Engineer: The target is segregation and condensation protein B from Actinomycetota, possibly one domain of it.
Target sequence: MSGFNSPLRSQIESILLVVDQPVTPTQLARAVEAEVPTVLSVLRQISNEYIERGSGFDLRETEEGWRLYTVQRNAGVVEKFLLDGSQTKLSRAALETLAVIAYRQPATRAQVSAVRGVNVDGVMRTLQLRGLIREVDMEDAHGAHFYETTELFLELLGIDSLERLPDLAPLLPEIDAIDELY
Starting binder sequence: SRKEEYERALEEAYAALVRLNPEDKDEIERQLEKRLDKVRRLDGDADEADFERLYFQFVAVFLIFRINR

Computed backbone of the complex, before any changes:
């Protein structure tokens, strides 16, 4: 492979590195003062070269435009690196979400979000990565997966079963009642 | 009243959390008082969703001691 990129490719790669959202070929063409078809050709060239080189980068076209990703085969090492220092404290939001799951399991993401009153996507991902919750092989009527706590959760709490948790029973609505609010 | 039921549920959770975590009793008690104050300020017969949120916030305190330690 050539050791040098064209000036145009170099400019496009620089922009792709710093943007936090997909960019369209029209936006790129304006920024680098080139024609849209030329920018598209360069984008495809970059994407194909990354594939052919076995790069850790993956340049993909989405519905909103082009965006640089890490390759999917490296997702494990990237996640491990980002979770380095697994002793890092969980946020209050993550712990509140974990409490809801512990008492409402099996629970869908929507049910958990309803109790929390906020979007829980990020904190539930964090809890999964930390091994505190897992997806159950079960779906509701809309195809949403259910979640439950793990044995690691019990170990960290120092209890041998969920029955050792404080009893919530009579003052809280049932999981089905919360689901009906959506 | 519904608020009295909510206060009793928080106090029952407190007792269980202290049993599981006796070394942190003073902080658990402080967190209980904060939640009791919020329950007492709920309008009317206290919204179940508001109480449920407060209850899980209180339970999360003990998770802080066990998981973030």

Analyst: The structures here are predicted, and the labels for better or worse binding are computed from them, so nothing below is a measurement.

Engineer: The first design carries two mutations in the binder's third helix, L63Y and N68I. How does it do?

Analyst: The pair is predicted to be deleterious, so the starting sequence remains the working design, the best so far and the one each new mutation is tried on. L63Y adds a hydroxyl to a nonpolar position, while N68I replaces a polar amide with a greasy side chain. The model can't settle on where the binder sits, either before or after the change, so there are no reliable contacts to explain the drop.

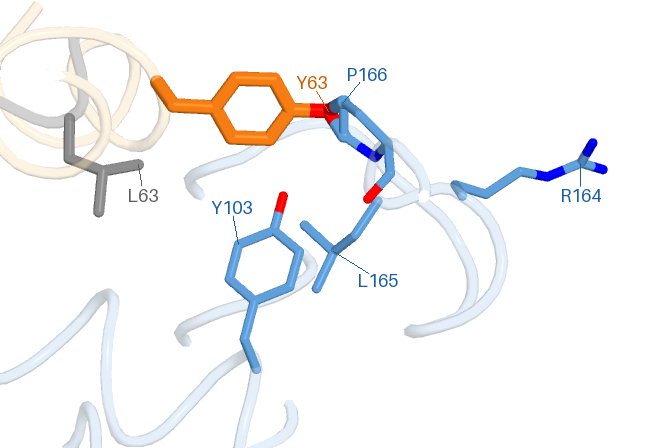
L63Y in close-up, with the old side chain in gray, the new one in orange and the target's Y103, R164, L165 and P166 in blue; the old binder is laid onto the new pose. In every panel, a dashed line is a polar contact in that particular model; some don't hold up in repeat predictions, and the text doesn't count them.

Engineer: Next is a single mutation in the first helix, Y6H. What happens when that tyrosine becomes histidine?

Analyst: It is disfavored by the calculation, and the working design stays as it was. Histidine keeps an aromatic ring, but a smaller and more polar one. Since neither version is placed with confidence, the loss of nonpolar ring surface is only a possible reason.

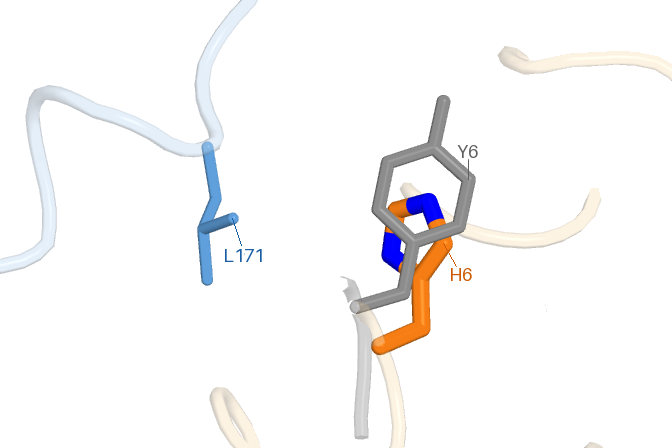
Y6H in close-up, with the target's L171.

Engineer: Now two more in the third helix: R53H, which trades a long, positively charged side chain for a shorter one, and I67F, which trades a branched aliphatic for an aromatic ring.

Analyst: Together they are expected to hurt, and neither is carried forward. The binder's position is still unresolved on both sides of the comparison. The contacts therefore can't say which mutation matters, or why.

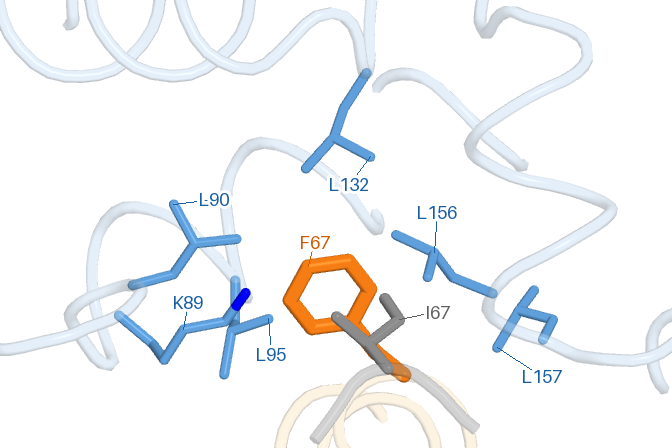
I67F in close-up, with the old binder laid onto the new pose and the target's K89, L90, L95, L132, L156 and L157 shown.

Engineer: The fourth design combines A9L in the first helix with F56E in the third. One enlarges a small nonpolar residue, and the other puts a negative charge where there was a ring. Does the calculation like it?

Analyst: No, the combination is predicted to destabilize the complex, and the starting sequence is still the working design. F56E is the more drastic change chemically, but the two arrive together and no dependable pose exists to separate them.

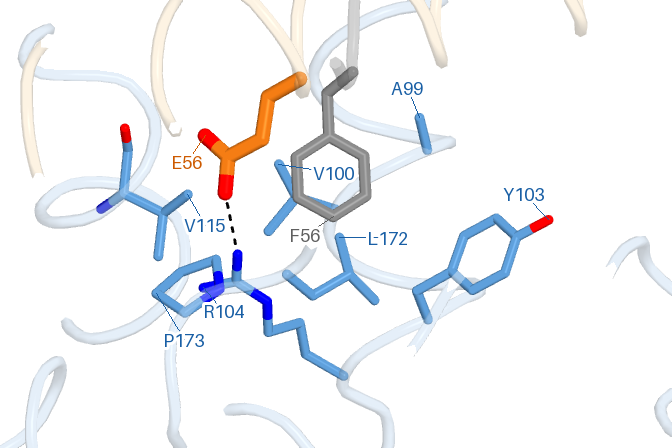
F56E in close-up, with the target's A99, V100, Y103, R104, V115, L172 and P173.

Engineer: Position 56 comes up again, this time as F56Y, along with L63F. Both residues are on the third helix. What does this pair do?

Analyst: It is predicted to stabilize the complex by a large margin, and it becomes the working design. The binder now has a confident position. Y56 lies against the target's V100, Y103, V115 and L168, while F63 sits among the target's L98, A99, F153 and L157. Two aromatic side chains meeting largely nonpolar surface probably helps, though the design doesn't show how much each contributes.

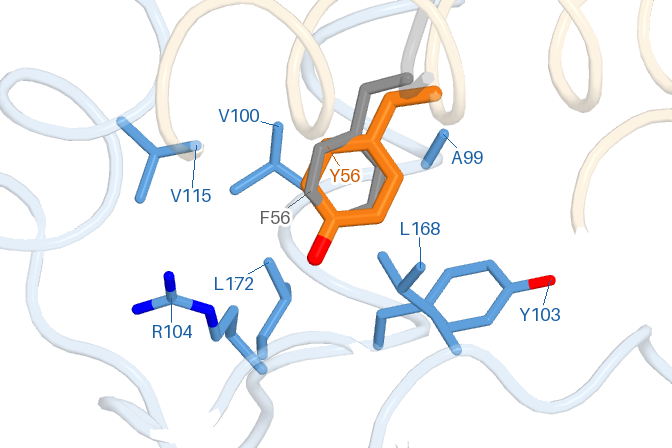
F56Y in close-up, with the target's A99, V100, Y103, R104, V115, L168 and L172.

Engineer: With contacts to read, what about A60Y plus F63V? In the working design, A60 rests on the target's L95 and E96, and F63 fills the spot you just described.

Analyst: The pair is predicted to be strongly deleterious, so A60 and F63 stay. The confident pose disappears, and the contacts of both residues go with it. Valine offers much less surface than phenylalanine to the target's L98, A99, F153 and L157, which may be part of the cause. The bulky tyrosine at 60 could equally be to blame.

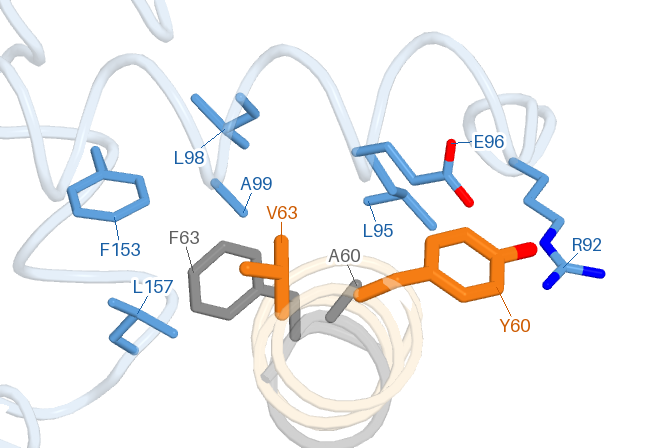
F63V and A60Y in close-up, with the target's R92, L95, E96, L98, A99, F153 and L157.

Engineer: Next, F51Y in the third helix and R69N at the binder's tail. F51 only grazes the target's L168 and L171, and R69 has a similarly light touch on the target's K89.

Analyst: Despite those modest contacts, the calculation strongly disfavors the design, and the working design is unchanged. Y51 loses its steady contact with the target, and the binder's A9 comes away from the target's L171. N69 still brushes K89. The added hydroxyl at 51 may suit this leucine-rich patch poorly, but the size of the drop is more than these contacts explain.

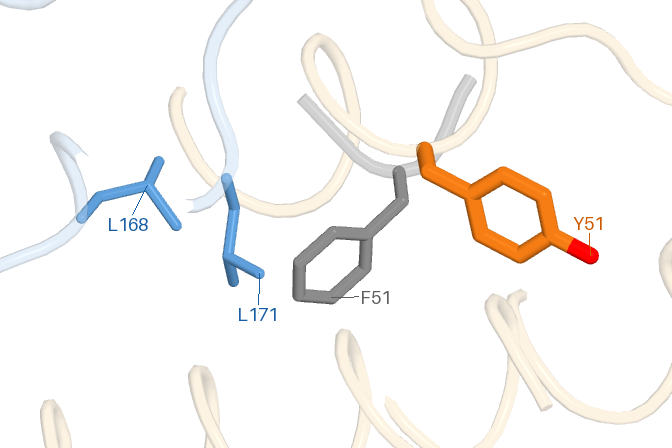
F51Y in close-up, with the target's L168 and L171.

Engineer: Then a single mutation in the first helix, L17F. The leucine already packs against the target's P166. Does a ring change anything?

Analyst: It is expected to help, and F17 joins the working design. The residue keeps its partner, P166, and the ring probably offers the proline more nonpolar surface. Elsewhere, side-chain hydrogen bonds appear from R2 to the backbone of the target's L171, from R53 to the backbone of R116, and between Y55 and the target's Y103. Some packing is given up in exchange: L20 on R164, E52 on L172 and I64 on L95.

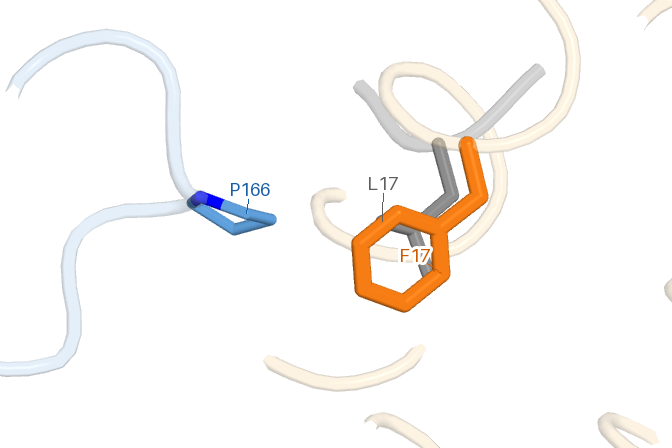
L17F in close-up, with the target's P166.

Engineer: If a ring works there, how about a larger one? This design has F17W together with R35E in the second helix, where R35 sits near the target's R92, a residue of the same charge.

Analyst: The pair is predicted to be highly deleterious, and F17 and R35 are kept. W17 actually touches more of the target, reaching L157 and L165 as well as P166. E35 removes the like-charge pairing but makes no steady contact of its own. Meanwhile, R53 loses its hydrogen bond to the backbone of R116, and Y55 loses its bond to Y103. Those losses may matter, but the design can't say which mutation causes them.

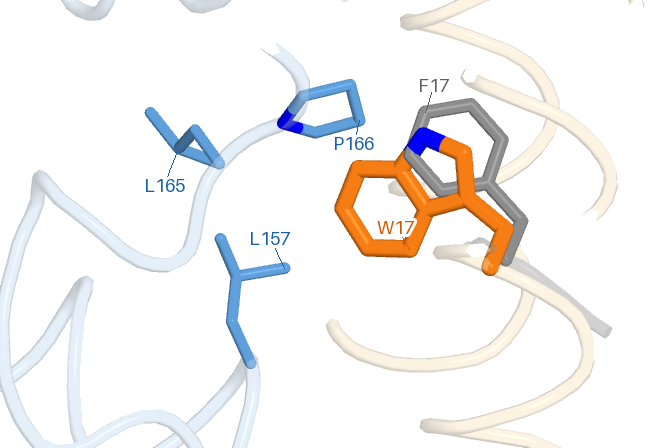
F17W in close-up, with the target's L157, L165 and P166.

Engineer: Back to the third helix with E48I and R53N. E48 lightly touches the target's L171, while R53 hydrogen-bonds to the backbone of V115 and R116 and also lies against R116.

Analyst: This one is predicted to be neutral, and the working design carries on without it. N53 is shorter and uncharged, yet it still hydrogen-bonds to the backbone of V115, which may be why so little changes. The R116 contacts are lost, as is R2's bond to the backbone of L171. I48 merely shifts its light touch to L172.

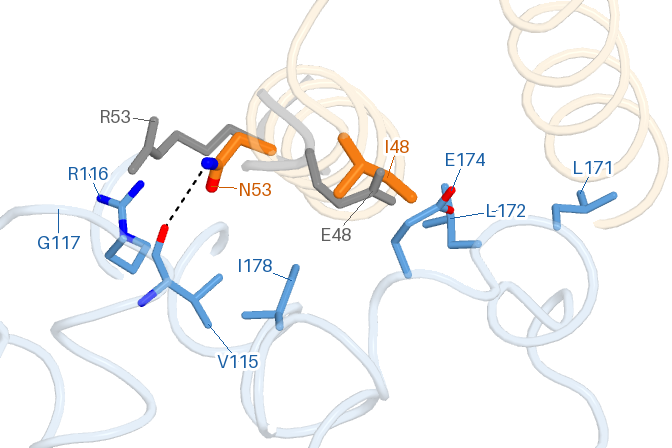
R53N and E48I in close-up, with the target's V115, R116, G117, L171, L172, E174 and I178.

Engineer: Here is a test of a nonaromatic residue at 56: Y56I, combined with A13F in the first helix. At this stage Y56 contacts the target's A99, V100, Y103, V115 and L168, and A13 rests on P166.

Analyst: The calculation strongly disfavors the pair, so Y56 and A13 remain. I56 keeps A99 and V100 and picks up E96, but it loses Y103, V115 and L168. F13 still meets P166, while the binder's F17 no longer does, and R53 loses its backbone hydrogen bonds to V115 and R116. Isoleucine has no ring to spread over that patch, a likely handicap, though A13F may share the blame.

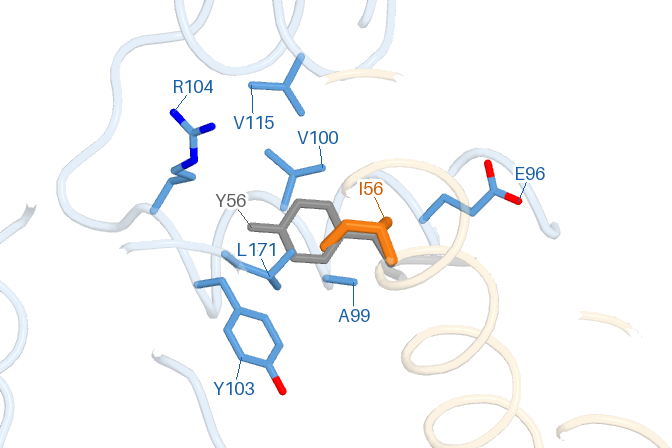
Y56I in close-up, with the target's E96, A99, V100, Y103, R104, V115 and L171.

Engineer: And a positive charge at the same position? Y56R comes with G44D, in a loop that has no steady contact with the target.

Analyst: That pair is also predicted to destabilize the complex badly, and it is not carried forward. The confident pose is lost altogether. A charged side chain is a poor match for the mostly nonpolar surroundings of Y56, which probably contributes. G44D can't be cleared, although its loop is not in steady contact beforehand.

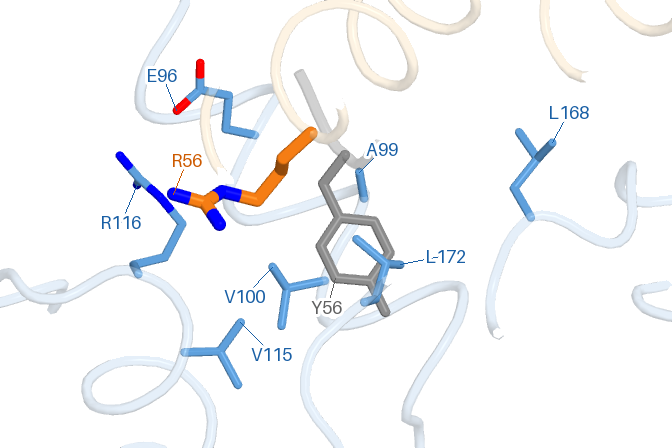
Y56R in close-up, with the target's E96, A99, V100, V115, R116, L168 and L172.

Engineer: Next is R66H alone. R66 hydrogen-bonds to the backbone of the target's L156 and L157 and packs on L157. Can histidine take over?

Analyst: Only partly. The mutation is predicted to be deleterious, and R66 stays in the working design. H66 keeps the packing on L157 and the hydrogen bond to its backbone, but the bond at L156 is gone. The shorter side chain probably can't serve both sites. The binder's I64 gains packing on L95, which evidently doesn't make up for it.

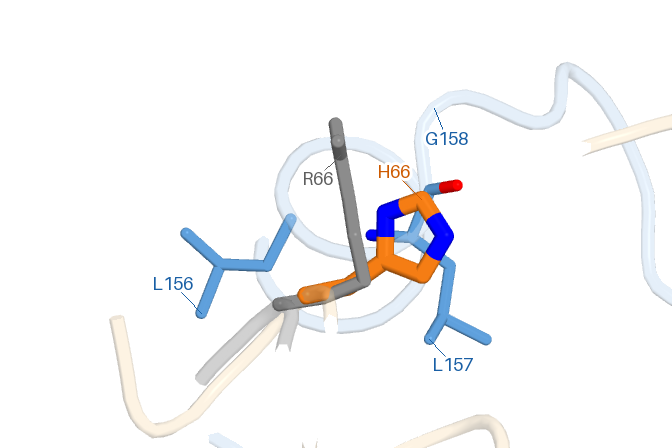
R66H in close-up, with the target's L156, L157 and G158.

Engineer: Two small changes in the third helix follow, A49V and L54V. Neither original residue has steady contact with the target.

Analyst: The design is favored by the calculation, and both valines enter the working design. V49 now packs on the target's V115, a match of nonpolar side chains that may account for some of the gain. V54 still has no steady contact, so its role is unclear. R53 shifts as well: it gains a hydrogen bond to the backbone of A114 and gives up its contacts with R116. R2 loses its bond to L171.

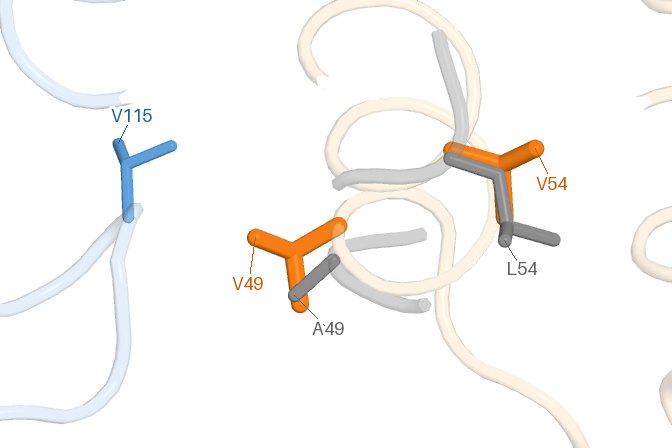
A49V and L54V in close-up, with the target's V115.

Engineer: Now A16V in the first helix, where A16 packs on P166, and I64D in the third, where I64 lightly touches the target's R92 and L95.

Analyst: Together they are predicted to be beneficial, and both are kept. V16 holds the same contact with P166, probably with a little more nonpolar surface. D64 packs on L95, and the neighboring F63 adds A102 to its contacts. An acid is not an obvious partner for a leucine, so the contacts don't really explain what I64D contributes.

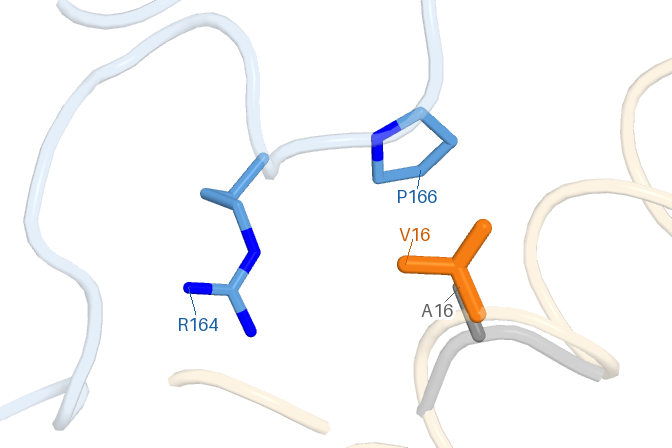
A16V in close-up, with the target's R164 and P166.

Engineer: What about I67L, a swap between two nonpolar side chains of the same size? I67 packs on the target's L132, L156 and L157.

Analyst: It makes essentially no predicted difference, and I67 stays. L67 keeps L156 and L157 and exchanges L132 for L90. One leucine contact replaces another, which fits a neutral result.

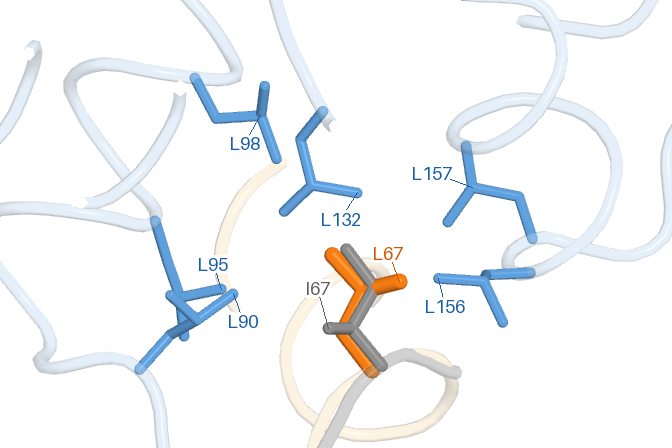
I67L in close-up, with the target's L90, L95, L98, L132, L156 and L157.

Engineer: The last design pairs E5R in the first helix with Y55F in the third. E5 just grazes L171, while Y55 hydrogen-bonds to the target's Y103 and packs on Y103 and L168.

Analyst: The calculation rates it as neutral, so the working design stands. R5 gains a hydrogen bond to the backbone of L171. F55 can't keep the bond to Y103, since it lacks the hydroxyl, but it retains the packing and adds P166. The gains and losses may simply offset each other.

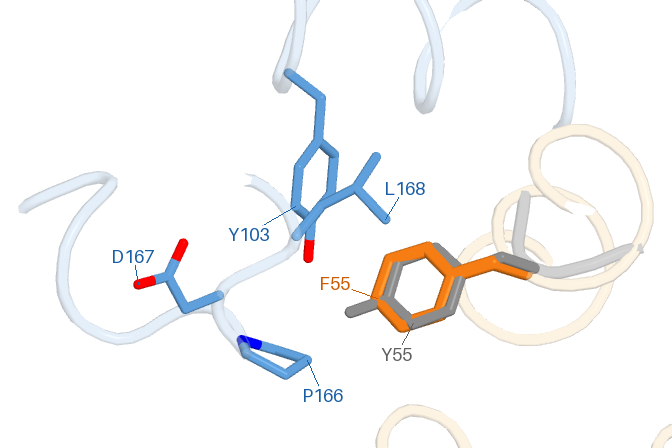
Y55F in close-up, with the target's Y103, P166, D167 and L168.

Engineer: So which design finishes as the best?

Analyst: The one carrying F56Y, L63F, L17F, A49V, L54V, A16V and I64D. It is predicted to be far better than the starting design, with a confident interface.
Final binder sequence: SRKEEYERALEEAYAVFVRLNPEDKDEIERQLEKRLDKVRRLDGDADEVDFERVYYQFVAVFFDFRINR

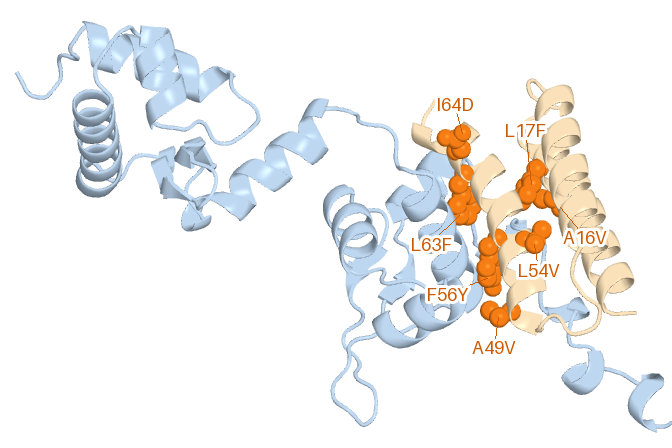
The whole final complex, with the target in pale blue, the binder in pale orange and the side chains that differ from the start as orange spheres.

Engineer: What does this target want from a binder, then?

Analyst: The predictions favor a third helix that presents aromatic side chains to nonpolar target surface. Position 56 is the clearest case. Tyrosine sits there in every confident design that does well, against A99, V100, Y103, V115 and L168, while the designs with glutamate, isoleucine or arginine all fare badly, each alongside a second mutation. Position 63 favors phenylalanine among L98, A99, A102, F153 and L157; the designs with tyrosine or valine there do worse, again in company. Small A60 fits beside L95 and E96, and the one design that enlarges it fails, though F63V is also present.

The first helix needs nonpolar side chains over P166. Phenylalanine at 17 is favored over leucine on its own evidence, while tryptophan appears only in a poor pair. V16 and A13 share that proline, and V49 adds a nonpolar contact at V115.

Polar side chains are best placed where they reach the target's backbone. R66 is the best supported, because histidine alone is predicted to weaken binding. R53 looks more tolerant, since asparagine is neutral there alongside E48I. Y55's hydrogen bond to Y103 also seems dispensable, at least when E5R comes with its loss. Position 67 accepts either isoleucine or leucine.

What to avoid, then, is charge or lost aromatic surface at 56, a smaller side chain at 63, and the assumption that more contacts mean a better design: W17 touches more of the target, yet its design is predicted to be far worse.